Substitutions in a minibinder against a Chloroflexota LexA repressor DNA-binding domain-containing protein

Target, the LexA repressor DNA-binding domain-containing protein of a Chloroflexota bacterium: MPAESKHSDSRQRRYDRLAVLDYIDTYIQTHQYSPSQRIIYRALKMSAPSVAHNALHALERQGLLTIKPMPRGWPTVLEITPLGVERLRQWRAEQEATSDEATQ

Starting minibinder: SELEREIEELEEEVEKSPPPGKRIVINQMLHSVKEELRDLKRMRREGGGGSSEAVEEAERQLREHLRFLKEFIEEARREQERREAAQ

Folding the sequences together gives this model.
């Protein structure tokens, strides 16, 4: 069996939330509109819709995301804050540093 | 169809000149309207009796949402003009 480290739960939970923010940012850049909770839940293969809901509200409490209400009959809009953009940039740089596997 | 053409023209207008600060919101509203059109087309194809009350109601709702979106875009442009005139 391949040897893998599975003892870094606290780092993975923090990583999972920024991975959610990363998905939202990528989705917005690709589609020019924000994804729904259902799209997020399914795309990231979360165990329940409440996991996506909780992740979004945690990101908003941290000031990384705004959950903007919309007029009746229209879907909710997600916007990444300037702090969220900066935090995501740092996170992506960290991912590239730890994922330096493209060796020649 | 004329509805499809109208939606495409609105999308092109927004893409060329997005109202400042409202681009994502308007794009999301456009996506919702496009989904409604797709659903309407499906209803027309699958209904053998094609012009049912359900199809007519769906078309009426789509036209109402499209009218709202056009007014939302126009108001966003007027807000921009007012801000620029006040500077």
């Amino acid at each position: 069996m391949p040897a893998e480290s599975k003892h870094s739960d606290s780092r993975q939970r923090r990583y999972d939330r920024l991975a959610v923010l990363d998905y939202i940012d990528t989705y917005i850049q690709t589609h020019q509109y924000s994804p729904s909770q259902r799209i997020i839940y399914r795309a990231l293969k979360m165990s329940a819709p409440s996991v996506a809901h909780n992740a979004l509200h945690a990101l908003e409490r941290q000031g990384l995301l705004t959950i903007k209400p919309m007029p009746r009959g229209w879907p909710t809009v997600l916007e990444i804050t300037p702090l969220g953009v900066e935090r995501l940039r740092q996170w992506r740089a960290e991912q590239e540093a730890t994922s330096d596997e493209a060796t020649q | 169809s004329e509805l499809e053409r109208e939606i495409e023209e609105l999308e092109e207008e927004v893409e060329k000149s997005p109202p400042p600060g409202k681009r994502i919101v308007i794009n999301q509203m456009l996506h919702s309207v496009k989904e409604e059109l797709r659903d309407l087309k499906r209803m027309r194809r699958e209904g053998g009796g094609g012009s049912s009350e359900a199809v007519e109601e769906a078309e009426r709702q789509l036209r109402e949402h499209l009218r709202f979106l056009k007014e939302f875009i126009e108001e966003a442009r007027r807000e921009q003009e007012r801000r620029e005139a006040a500077q």

All structures and outcomes below were computed rather than measured, and real binding may differ.

Round 1. The binder was changed from I to Y at position 24, in helix 2, where the isoleucine lay against target I28, Q32 and Y33. The variant was predicted to be a far worse binder than the reference (the best design so far, here the starting one). It could not be placed reliably on the target. A bulky aromatic ring with a polar tip may have been a poor fit for this site.

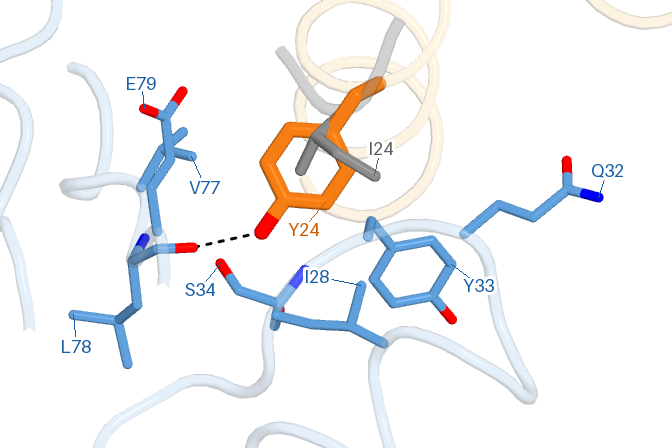
I to Y at binder position 24, near target I28, Q32 and Y33, with the old side chain gray, the new one orange and target residues blue. Only one of the repeated predictions is pictured each time, with dashes for its possible hydrogen bonds; the text follows the consensus of the predictions, so the two can differ.

Round 2. The substitution was H to T at position 65, in binder helix 3, where the histidine rested on target W74. Against the reference, it was predicted to leave a poorer binder. No dependable bound arrangement emerged. Threonine was perhaps too short to cover the tryptophan ring as histidine had.

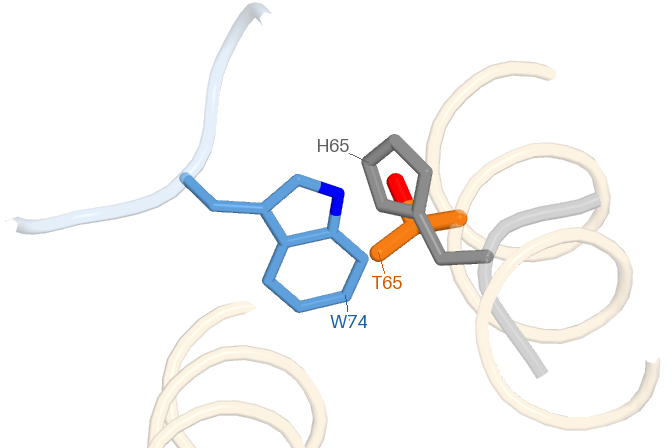
H to T at binder position 65, with target W74.

Round 3. The binder received I to Q at position 24 and F to L at position 68, in helix 3. The isoleucine had touched target I28, Q32 and Y33, and the phenylalanine target P71 and W74. In the model, the variant seemed to bind far less strongly than the reference. Its placement was uncertain. A polar amide replacing a hydrophobic side chain was a plausible cause, but the lost aromatic ring could also have mattered.

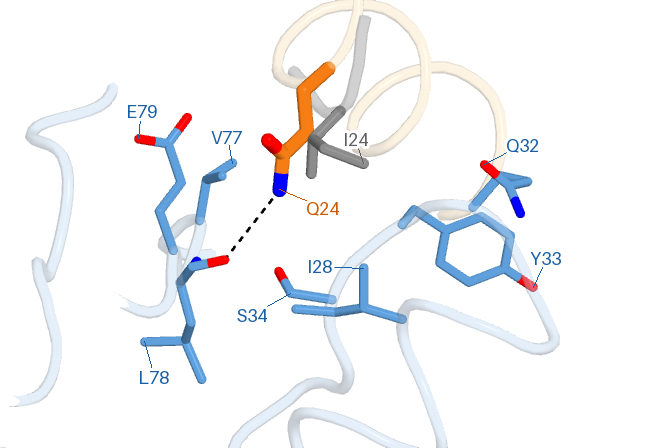
I to Q at binder position 24, with target I28, Q32, Y33 and V77.

Round 4. This round paired Q to E at position 28, in helix 2, with F to Y at position 68. Binder Q28 had contacted target Y33 and V77 and hydrogen-bonded to the S34 side chain and the backbone of S34 and T76; binder F68 had met target P71 and W74. With both in place, the binder was expected to bind worse. The model settled on no trustworthy complex. Glutamate adds a charge and cannot donate hydrogen bonds as glutamine does, which may have mattered, although neither substitution was isolated.

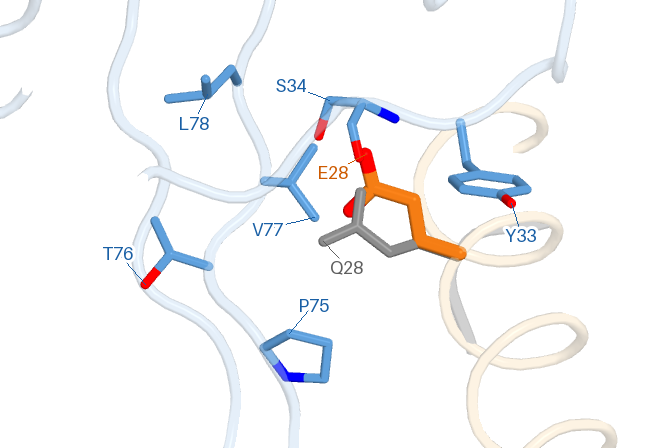
Q to E at binder position 28, with the variant laid onto the earlier design's pose beside target Y33, S34, T76 and V77.

Round 5. The substitution was V to A at position 25, in binder helix 2, where the valine sat against target M70 and V77. It was computed to be about neutral for binding, and the reference was retained. Alanine only grazed target V77, and binder I24 lost contact with target Q32. The valine's bulk apparently contributed little.

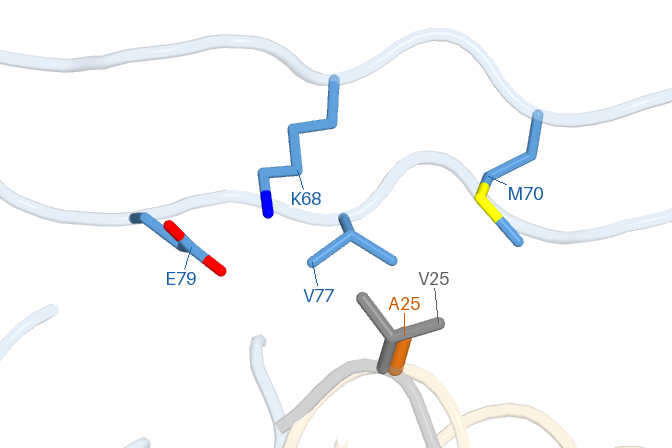
V to A at binder position 25, with target M70 and V77.

Round 6. The binder was changed from H to K at position 65, where the histidine lay on target W74. The variant was predicted to be a better binder and became the reference. Lysine kept the W74 contact and added a hydrogen bond to the backbone of target G73. Binder N27 lost its packing against target Q32 but kept its hydrogen bond. The long lysine chain could probably lie along the tryptophan while its amine reached the backbone.

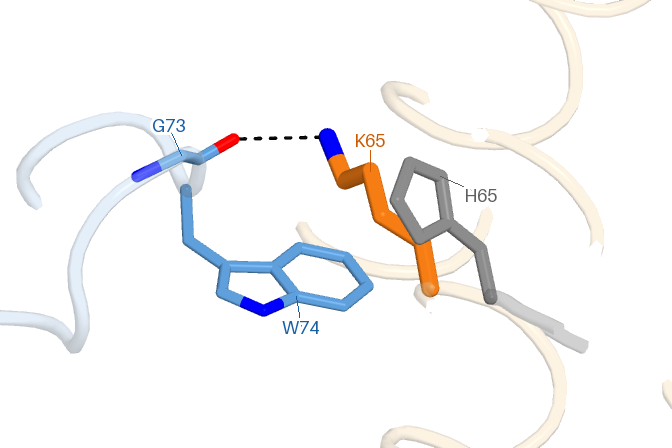
H to K at binder position 65, with target G73 and W74.

Round 7. Binder helix 2 received N to T at position 27 and H to M at position 31. The asparagine had hydrogen-bonded to the backbone of target Q32, and the histidine had both touched and hydrogen-bonded to target Y33. Against the reference, the pair was predicted to leave a far poorer binder. Threonine lay against target Q32 and Y33, and methionine against Y33, but the hydrogen bonds were gone, and binder I24 no longer reached target Q32. Packing alone seemingly could not replace these polar links, though the share of each substitution was unknown.

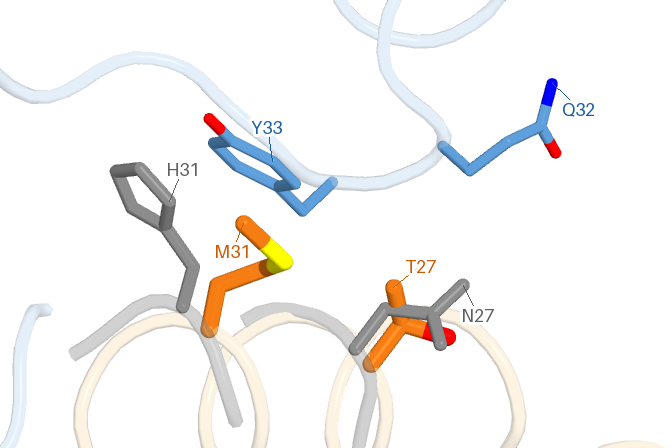
N to T at binder position 27 and H to M at position 31, with target Q32 and Y33.

Round 8. The substitutions were I to L at position 24 and F to Y at position 68. In the reference, the isoleucine touched target Q32 and Y33, and the phenylalanine target P71 and W74. The modelled variant seemed to bind more strongly, and both substitutions were carried forward. Leucine left target Q32 and contacted I28, Y33, V77 and E79, while tyrosine kept the phenylalanine's partners. Branching farther from the backbone may have let leucine fill this largely hydrophobic site better, but it was not tested alone.

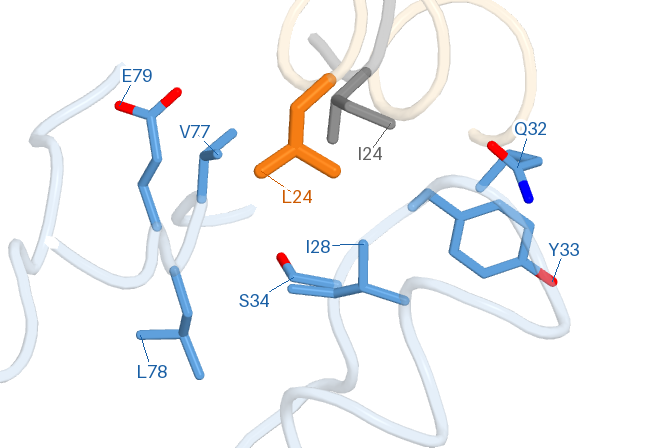
I to L at binder position 24, with target I28, Q32, Y33, V77 and E79.

Round 9. The substitution was G to R at position 49, in a binder loop with no lasting contact to the target. With arginine in place, the binder was expected to bind about the same, and the reference stood. Arginine found no stable partner on the target either, so the added charge was probably too remote to matter.

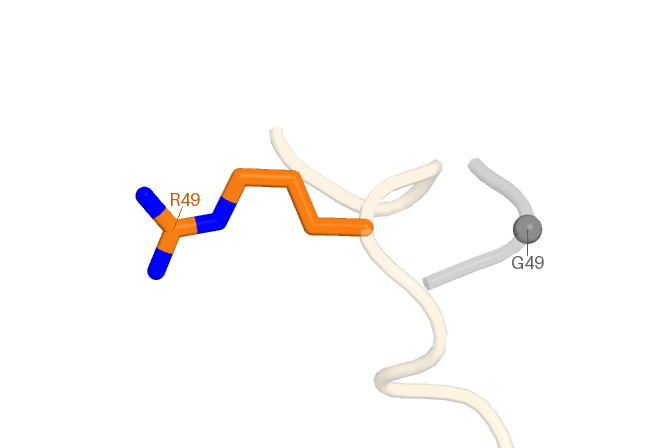
G to R at binder position 49, with the old binder laid onto the new pose and no target residue near enough to draw.

Round 10. The binder received K to L at position 65 and Y to A at position 68. Both original residues had touched target W74; the lysine also hydrogen-bonded to the backbone of target G73, and the tyrosine met target P71. The pair was computed to be a large loss for binding. Both new residues still reached W74, but the G73 bond and the P71 contact disappeared. Either loss, or both, could have loosened the hold of helix 3 on this target loop.

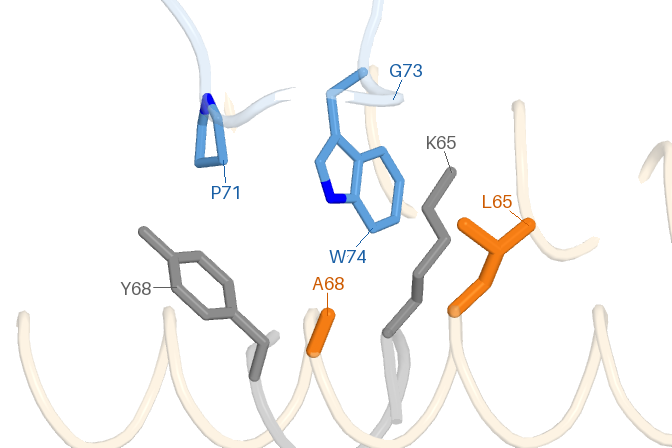
K to L at binder position 65 and Y to A at position 68, with target P71, G73 and W74.

Round 11. The substitution was Q to T at position 28. The binder's glutamine had contacted target Y33, S34 and V77, with hydrogen bonds to the S34 side chain and the backbone of S34 and T76. The variant was predicted to be a better binder and replaced the reference. Threonine kept only the S34 backbone bond and lay against target P75 and V77, while binder V25 gained contact with target K68. A compact side chain offering both a hydroxyl and a methyl group may have fitted more snugly, despite the lost hydrogen bonds.

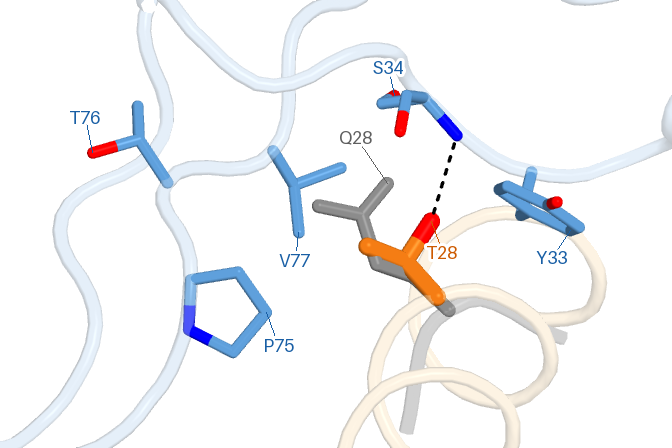
Q to T at binder position 28, with target S34, P75, T76 and V77.

Round 12. Binder helix 3 received K to R at position 65 and L to Q at position 69. The lysine had lain on target W74 and hydrogen-bonded to the G73 backbone, whereas the leucine only brushed W74. Against the reference, the pair was predicted to leave a poorer binder. Arginine and glutamine reproduced their predecessors' contacts, which therefore did not explain the result.

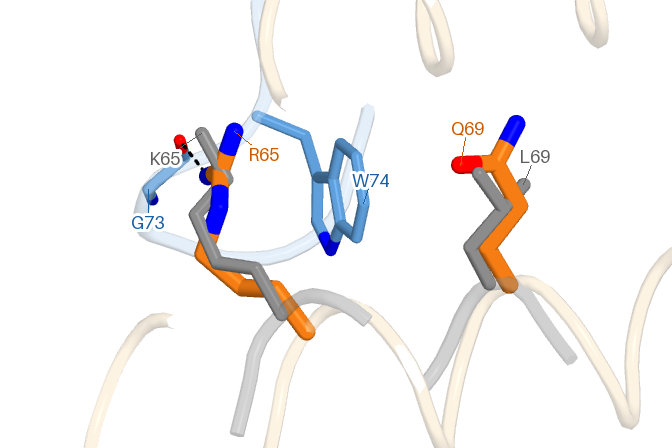
K to R at binder position 65 and L to Q at position 69, with target G73 and W74.

Round 13. The substitutions were V to T at position 25 and E to K at position 36, both in binder helix 2. The valine had touched target K68, M70 and V77, and the glutamate had only skimmed target G73. The modelled variant seemed to bind about as strongly as the reference and was not adopted. Threonine kept target M70, lost V77 and hydrogen-bonded to target K68, while the new lysine made no persistent contact. The polar gain may have offset the lost packing, or neither mattered much.

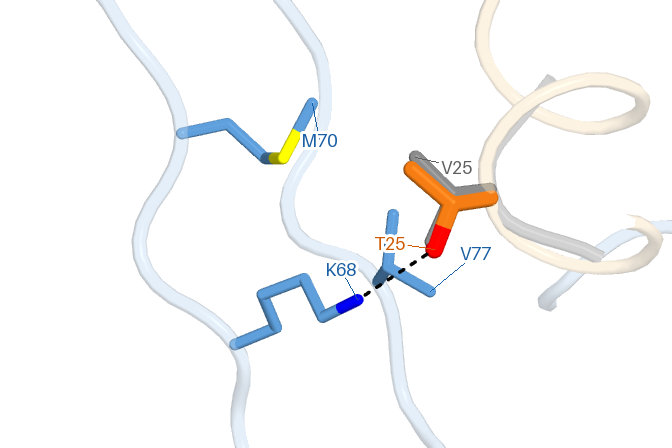
V to T at binder position 25, with target K68, M70 and V77.

Round 14. The substitution was Y to A at position 68, where the binder's tyrosine rested against target P71 and W74. With alanine in place, the binder was expected to bind about the same, and the reference was kept. Only a faint W74 contact remained, so the ring appeared dispensable here. This pointed to K to L at position 65 as the likelier cause of the loss in round 10, although that round preceded the threonine at position 28.

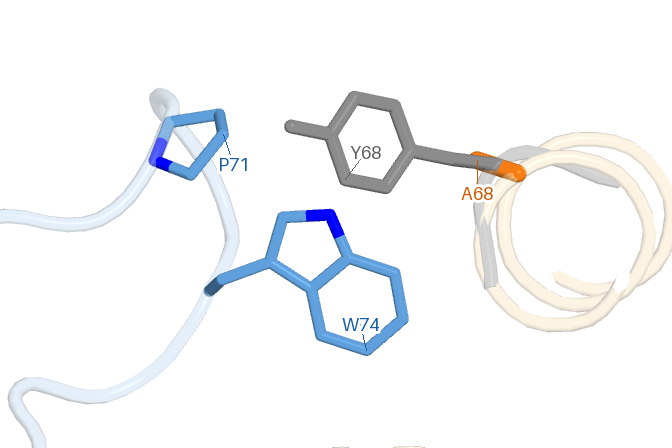
Y to A at binder position 68, with target P71 and W74.

Round 15. The binder was changed from L to H at position 24, where the leucine contacted target I28, Y33, V77 and E79. This was computed to be a loss for binding. Histidine kept target I28 and Y33, touched S34, and hydrogen-bonded to S34 and the L78 backbone. However, it left target V77 and E79, and binder V25 lost target M70. The new bonds apparently did not make up for the hydrophobic fit, consistent with the tyrosine and glutamine variants at this position.

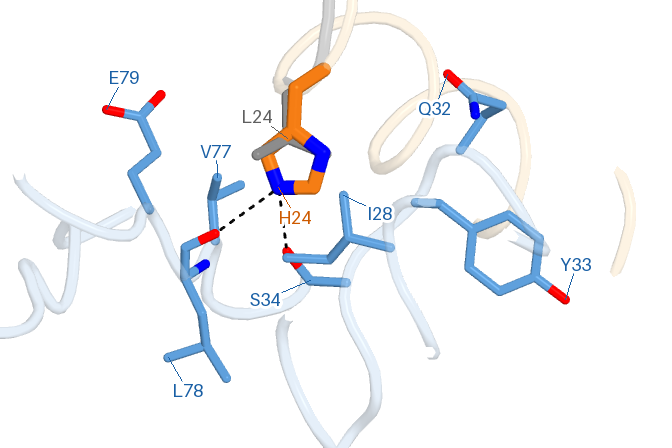
L to H at binder position 24, with target I28, Y33, S34, V77 and L78.

Round 16. This round paired S to D at position 32, in binder helix 2, with Y to F at position 68. The serine had touched target P75, and the tyrosine target P71 and W74. The variant was predicted to be about as good a binder as the reference, which stayed in place. Both new residues kept the same partners. The tyrosine hydroxyl thus seemed unimportant, indirectly favoring leucine as the source of the gain in round 8.

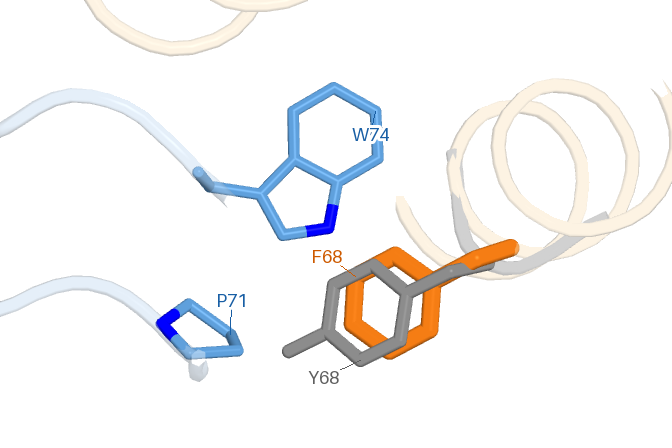
Y to F at binder position 68, with target P71 and W74.

Round 17. The binder received T to M at position 28 and Y to V at position 68. The threonine had hydrogen-bonded to the backbone of target S34 and touched P75 and V77; the tyrosine had met target P71 and W74. Against the reference, the pair was predicted to leave a poorer binder. Methionine contacted target Y33, S34, P75 and V77 without a hydrogen bond, and valine reached only W74. Since alanine had been tolerated at position 68, the methionine was the likelier cause.

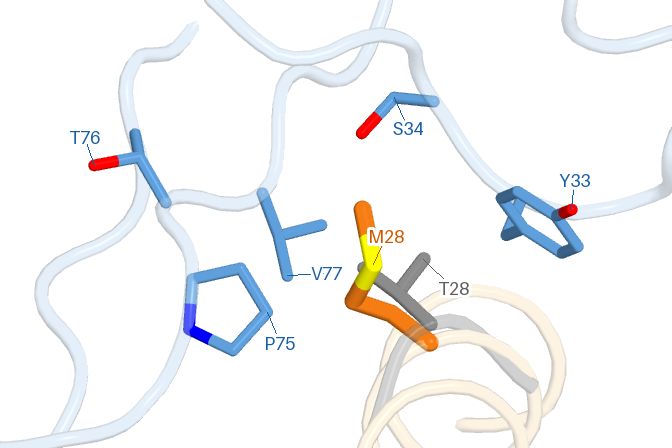
T to M at binder position 28, with target Y33, S34, P75 and V77.

The best design was that of round 11, carrying I to L at position 24, Q to T at position 28, H to K at position 65 and F to Y at position 68. Its interface was modelled with confidence, and it was predicted to bind far better than the starting design.

Final minibinder: SELEREIEELEEEVEKSPPPGKRLVINTMLHSVKEELRDLKRMRREGGGGSSEAVEEAERQLREKLRYLKEFIEEARREQERREAAQ

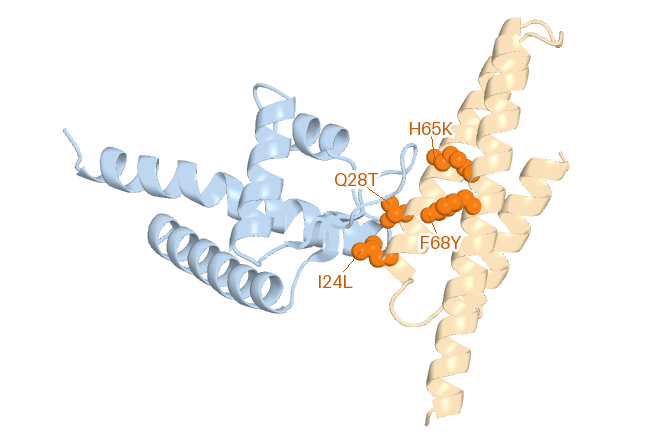
The whole final complex, with the target pale blue, the binder pale orange and the side chains that differ from the start as orange spheres.

On binder helix 2, the predictions favored an aliphatic side chain at position 24, with leucine lying among target I28, Y33 and V77. At position 28 they favored a compact hydrogen-bonding residue, with threonine engaging the target S34 backbone. They also favored keeping binder N27 and H31, which hydrogen-bonded to target Q32 and Y33 and were tested only together. On helix 3, they favored lysine at position 65, lying on target W74 and reaching the G73 backbone. Binder M29 and V33 also touched W74 but were never varied.

Binder positions 25 and 68 tolerated alanine, and variants altered at 32, 36 and 49 showed little predicted change. The predictions disfavored aromatic or polar residues at position 24, threonine at 65 and the joint loss of the hydrogen bonds at 27 and 31. Glutamate or methionine at 28 and leucine or arginine at 65 also appeared best avoided, although each was seen only alongside another substitution.